User: An aromatic side chain, a phenylalanine in a loop of the target, meets two helices of my 63-residue minibinder. The target is a putative transcriptional regulator from Sulfolobaceae, possibly one domain of it.

Target sequence: MRMNLERLRRGALRMLILDALSDRSMHAYEIMKSIEKKFGGVYKPSPGSLYPVLKSLIREGLIEVEMREDKKIYKLTEAGKAKWREAKSNVKSLFSSNTNYRKLISQLFDISLLLYGYREKTSDQILYERLNRVLEECRGNVEAILEESKQSKEE

Starting binder: SKEERREILAESVFMIQAFSSGKITDPDDVAQLAFAAFVLADKEEDPEARRYVREVIAEALFQ

Co-folded model of the target and the binder:
């Protein structure tokens, strides 16, 4: 469980590094700032998390390093550019082709965004309890509908 | 289209959150889903939606 999450974090960081370097070559600190900027400041990779991934990408031939004025500058190789393009092109294959399902998920996203916009007001216990009750009821109703469809499927 | 991009963004956020909660156990494509959500967020016109998506990704994968 924990081992899978760390592999996932490194995999995501790999793609973020390739994406940052797709614009231009960079020093390590510039890569960290580029990622931080693209996350709007809510995430900045640490040197401890960044350097092992850089080493791995160099070993795989996806990026290369040059020494310039006693500082390392990283850039994509041609294989790195190809890997980055592949990652971007595979995005659609990860999603459901079922448009009704996507529309249902989009409704959940809209609710999540609404709650996010009022998140500081949810410290009001009365508001929280009212909203939470609605969401619990919604989940129960959805479960009931889905269970009914399971029983009628064979007909 | 703009509507289709929003639907794909919503699905990617949903799958990331389901993975981080342990309800979905297929991790193979979650890193790619996070990257897709990251790229699509930049195209989202609503700045609050962009901020929300970025926070979801950061909390699920990097917190």
């Amino acid at each position: 469980m924990r081992m899978n999450l760390e592999r996932l974090r490194r995999g995501a960081l790999r793609m973020l590094i390739l994406d940052a370097l797709s614009d231009r070559s960079m020093h390590a600190y510039e890569i960290m700032k580029s990622i931080e900027k693209k996350f709007g400041g809510v995430y900045k990779p640490s040197p401890g998390s960044l350097y092992p991934v850089l080493k791995s990408l160099i070993r795989e031939g996806l990026i290369e390093v040059e020494m310039r004025e006693d500082k390392k500058i990283y850039k994509l190789t041609e294989a790195g550019k190809a890997k980055w393009r592949e990652a971007k092109s595979n995005v659609k294959s990860l999603f459901s082709s079922n448009t009704n399902y996507r529309k249902l998920i989009s409704q959940l996203f809209d609710i999540s965004l609404l709650l996010y916009g009022y998140r500081e007001k949810t410290s009001d216990q009365i508001l929280y309890e009212r909203l939470n009750r609605v969401l619990e009821e919604c989940r129960g109703n959805v479960e009931a509908i889905l269970e009914e469809s399971k029983q009628s499927k064979e007909e | 289209s703009k509507e289709e991009r929003r639907e794909i963004l919503a699905e990617s956020v949903f799958m990331i959150q389901a993975f981080s909660s342990g309800k979905i156990t297929d991790p193979d494509d979650v890193a790619q889903l996070a990257f897709a959500a990251f790229v699509l967020a930049d195209k989202e016109e609503d700045p609050e939606a962009r901020r929300y998506v970025r926070e979801v990704i950061a909390e699920a994968l990097f917190q």

What does R54K do?

Reply: All structures and binding effects here come from computation, with nothing measured at the bench. R54K is predicted to be neutral. Lysine, like arginine, hydrogen-bonds to the backbone of target Lys38 and rests against Lys38 and Phe39. The template, meaning the best design so far, remains the starting binder.

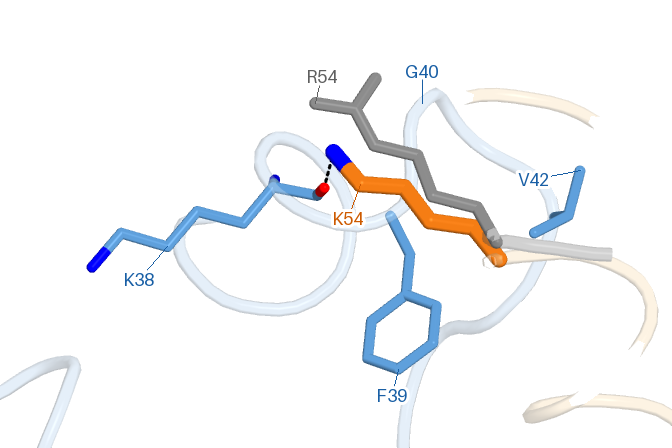
R54K near target Lys38 and Phe39, with the old side chain gray, the new one orange and target residues blue. Each close-up shows one of several predicted models, with close polar atoms joined by dashes; the discussion ignores those that don't recur across predictions.

User: What about E11L+D46F+E55Y?

Reply: This variant is predicted to be harmful, and has no reliable bound arrangement. In the template, binder Glu11 hydrogen-bonds to the target's Ser96 backbone and Glu55 to its Tyr116, while Asp46 only grazes its Leu113. Losing those bonds may matter.

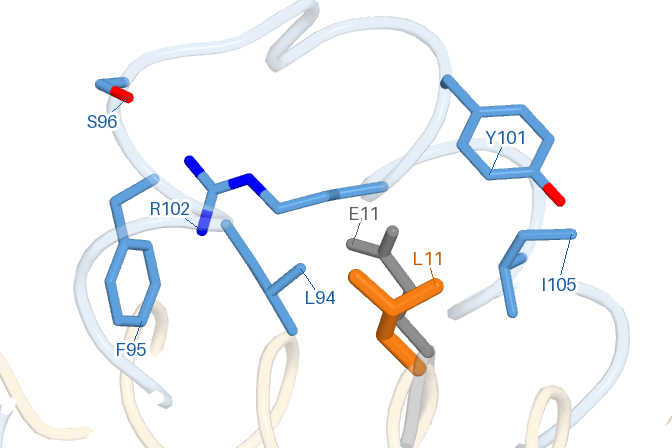
E11L beside target Phe95 and Ser96.

User: And L33G+F35I+L61R?

Reply: The combination is predicted to be damaging, with its placement uncertain. Binder Leu33 normally covers target Leu94 and Phe95, Phe35 meets target Met15, and Leu61 meets target Leu8. Shrinking or charging these residues plausibly weakens hydrophobic packing.

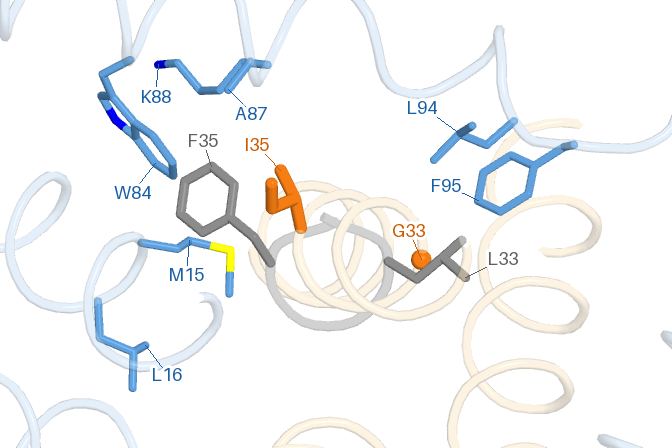
F35I and L33G with target Met15, Lys88, Leu94 and Phe95.

User: How does E48N fare?

Reply: It is predicted to be tolerated, though the template stays. Binder Glu48 touches target Tyr116 and bonds to the Gly117 backbone. Asparagine only brushes them, suggesting these contacts contribute little.

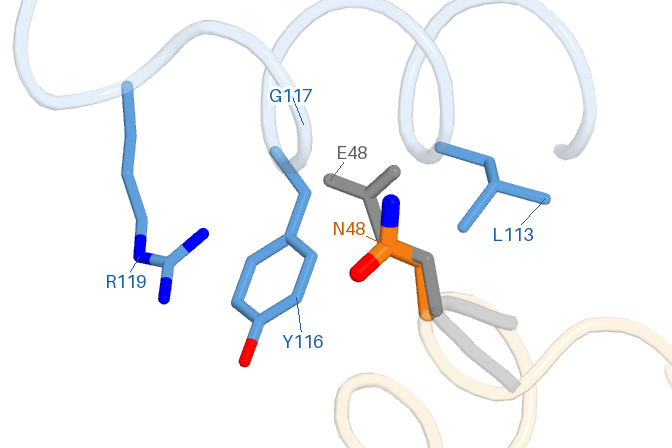
E48N near target Leu113, Tyr116 and Gly117.

User: What about D29I+F38E?

Reply: The pair is predicted to be deleterious, and yields no dependable complex. Binder Asp29 lies against target Leu94, and Phe38 against target Leu16, Lys38 and Phe39. A carboxylate may suit that largely nonpolar patch poorly, though neither mutation is isolated.

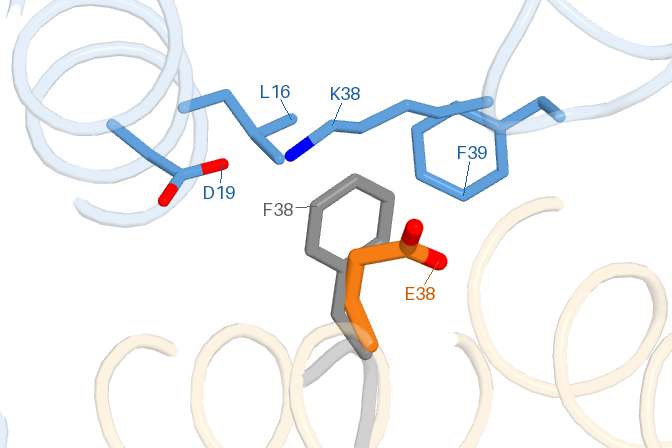
F38E among target Leu16, Asp19, Lys38 and Phe39.

User: And E48Q?

Reply: E48Q is predicted to be harmless, without displacing the template. Glutamine leans on target Leu113 and Tyr116 and lacks the backbone bond, which again looks dispensable.

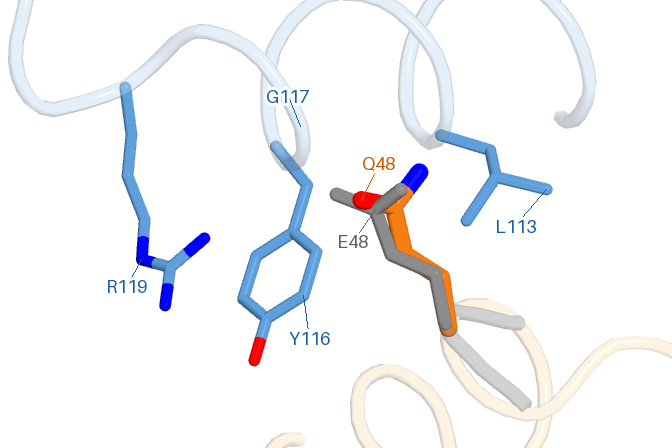
E48Q beside target Leu113 and Tyr116.

User: What does E55L do?

Reply: It is predicted to be harmful, leaving the binder's position unresolved. Binder Glu55 contacts target Val42 and hydrogen-bonds to Tyr116. Leucine cannot make that bond, a possible cause, and the earlier variant with tyrosine here also lacks the carboxylate.

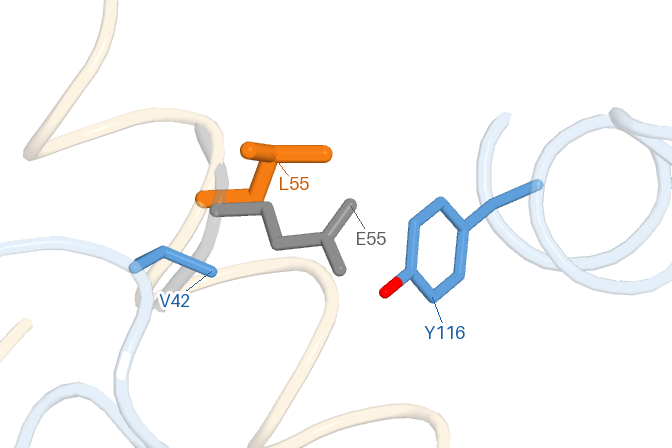
E55L with target Val42 and Tyr116.

User: How about L33Y?

Reply: L33Y is predicted to be strongly advantageous and becomes the template. On the binder's second helix, leucine touches target Leu94 and Phe95, whereas tyrosine settles on Phe95. Elsewhere, binder Pro27, Phe35 and Phe38 gain target Leu8, Val91 and Trp84 respectively, although binder Glu11 loses its hydrogen bond. Pairing aromatic rings may seat the helix better.

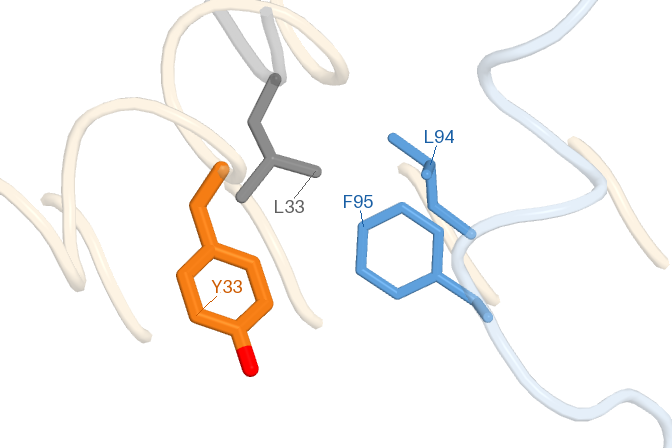
L33Y beside target Leu94 and Phe95.

User: And V13I+A58R?

Reply: Together they are predicted to be severely damaging. Binder Ile13 keeps valine's contact with target Phe109, while Arg58 trades target Phe39 for Tyr43. Binder Phe14 loses target Leu108 and Phe109, so the added bulk may shift the binder.

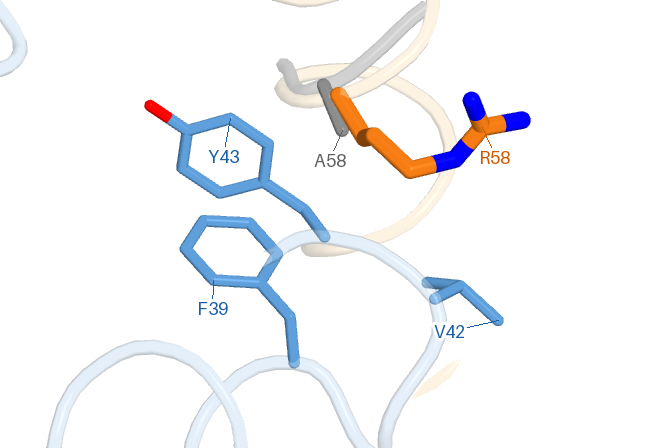
A58R near target Phe39, Val42 and Tyr43.

User: What about I8K+F38L?

Reply: This variant is predicted to be beneficial, and both mutations carry forward. Binder Lys8 keeps target Phe95 but leaves Lys92. Binder Leu38 holds target Lys38 and adds Phe39, giving up Leu16, Asp19 and Trp84. Binder Glu11 regains its bond to target Ser96, which may help.

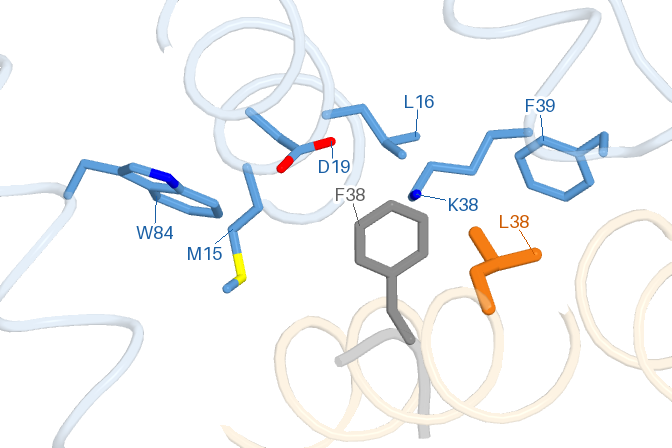
F38L among target Leu16, Lys38, Phe39 and Trp84.

User: What does Y33F do?

Reply: It is predicted to be neutral, so tyrosine stays. In this template, binder Tyr33 hydrogen-bonds to the backbone of target Leu94. Phenylalanine drops that bond but still covers Leu94 and Phe95, implying that the ring matters more than the hydroxyl.

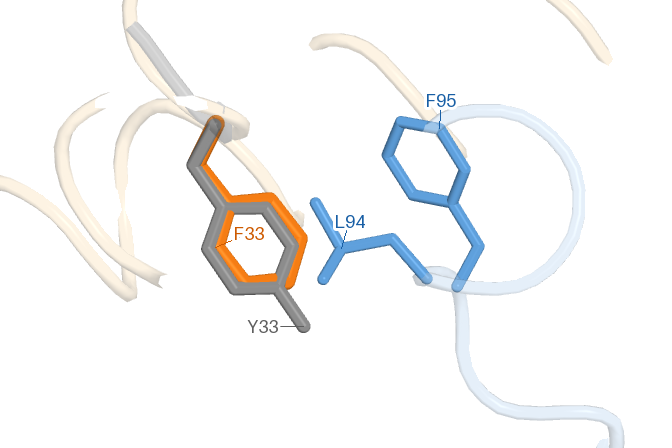
Y33F with target Leu94 and Phe95.

User: And A58W?

Reply: Tryptophan there is predicted to be deleterious. The binder's alanine sits against target Phe39, while the larger ring lies on Val42 and Tyr43. As with arginine, space on this face of the third helix seems limited.

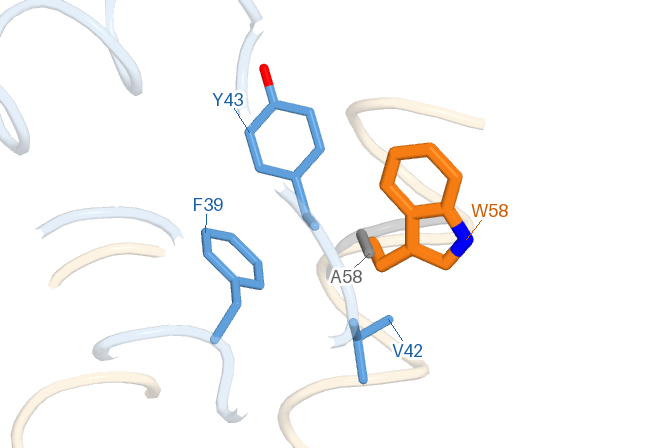
A58W beside target Phe39, Val42 and Tyr43.

User: How does S12L fare?

Reply: S12L is predicted to be harmful. Serine hardly reaches target Phe95, and leucine contacts both it and Leu94. However, binder Glu7 loses its salt bridge to target Arg102, and binder Leu9 leaves target Phe109. The local gain may disturb the wider fit.

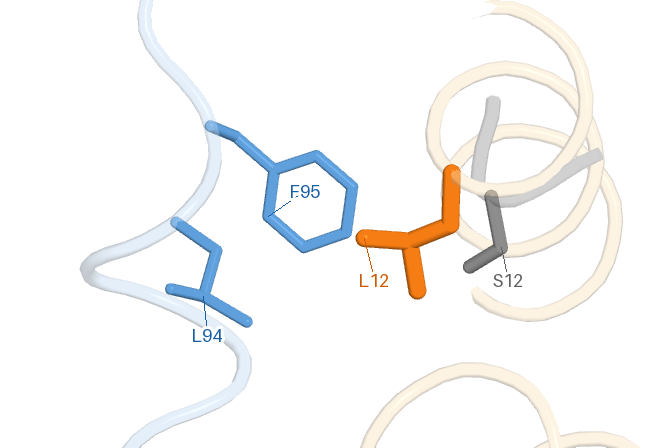
S12L near target Leu94 and Phe95.

User: What about V30W+A31T+A36I?

Reply: This set is predicted to be highly deleterious. All three keep their target partners, Leu8, Gly11, Ala12 and Phe95, and binder Ile36 adds target Val91. Binder Phe19 and Pro27 lose target Asn4 and Arg7. Crowding is plausible, but the contacts hardly explain so large an effect.

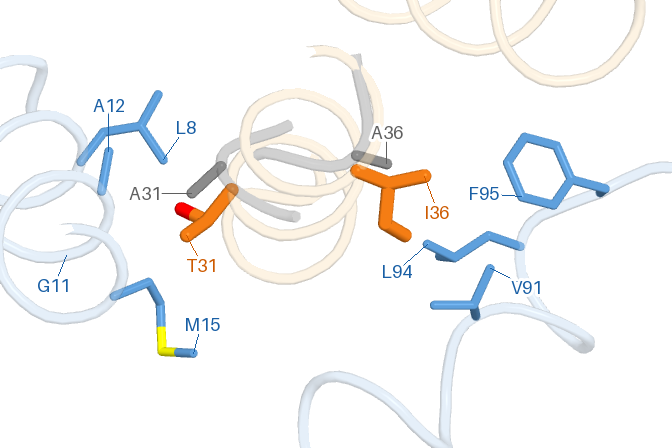
A31T and A36I with target Gly11, Ala12, Val91 and Phe95.

User: And D29L+L38F+F62N?

Reply: The variant is predicted to be helpful and takes over as template. Binder Leu29 skims target Leu94, where aspartate has no steady contact. The restored binder Phe38 recovers target Leu16, and Asn62 keeps target Tyr43 while releasing Arg9. No single mutation can be credited, especially as an earlier gain includes the opposite swap at position 38.

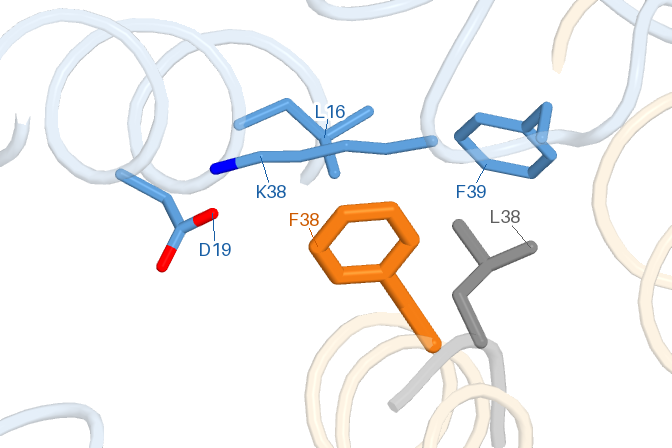
L38F among target Leu16, Lys38 and Phe39.

User: How about A34I+A49R+V53I?

Reply: These are predicted to be advantageous together, and all join the template. Binder Ile34 nestles against target Leu8 and Ala12, where alanine scarcely reaches Ala12. Binder Arg49 exchanges target Leu113 for Phe109 and a salt bridge with Asp110, both of which binder Arg6 loses. Binder Ile53 stays on target Phe109. Fuller packing or the relocated charge pair could be responsible.

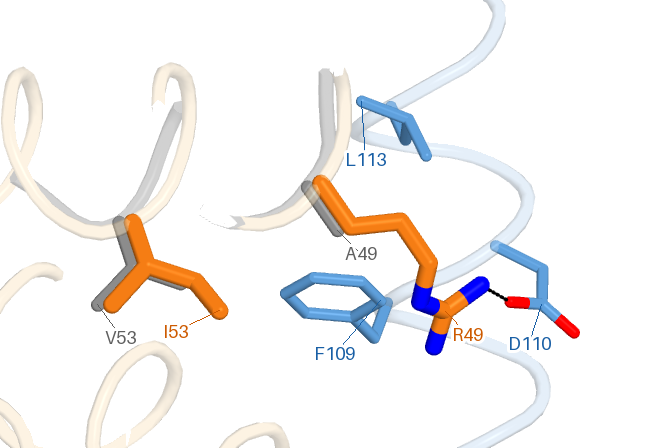
A49R and V53I near target Phe109, Asp110 and Leu113.

User: What about E11S+P27Q+Y52I?

Reply: That variant is predicted to be very damaging. Binder Ser11 lacks the bond to target Ser96, and Ile52 loses tyrosine's contacts with target Phe109 and Ser112. Binder Gln27 adds hydrogen bonds to the backbone of target Asn4 and Leu8, apparently without compensating.

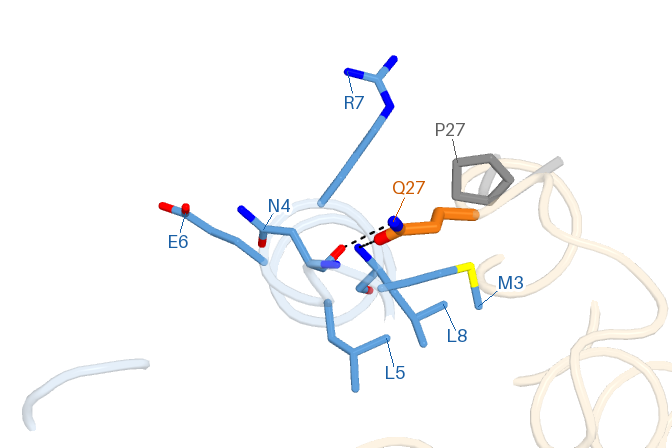
P27Q beside target Asn4, Arg7 and Leu8.

User: Which design is best overall?

Reply: The template carrying I8K+D29L+L33Y+A34I+A49R+V53I+F62N is predicted to bind far better than the start, with a confidently modelled interface.

Its sequence: SKEERREKLAESVFMIQAFSSGKITDPDLVAQYIFAAFVLADKEEDPERRRYIREVIAEALNQ

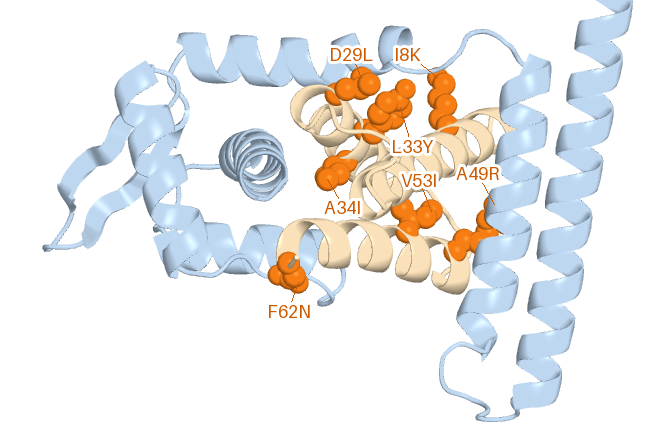
The whole final complex, with the target pale blue, the binder pale orange and side chains that differ from the start as orange spheres.

User: What does this target want from a binder?

Reply: The predictions most clearly favor an aromatic ring at binder position 33, against target Phe95. They also favor keeping binder Glu55 for its hydrogen bond to target Tyr116.

Combined mutations give less direct support to binder Glu11 at the target's Ser96 backbone, Phe35 by target Met15, Ile34 by target Leu8 and Ala12, and Tyr52, Ile53 and Arg49 around target Phe109, with the arginine pairing with target Asp110. Binder position 38 appears to suit either phenylalanine or leucine, while 48 accepts amides and 54 accepts lysine.

The predictions disfavor bulk at binder positions 12 and 58, enlarging 30, 31 and 36 together, and possibly a negative charge at 38. Where the surfaces already lie close, they favor small side chains even when larger ones add contacts.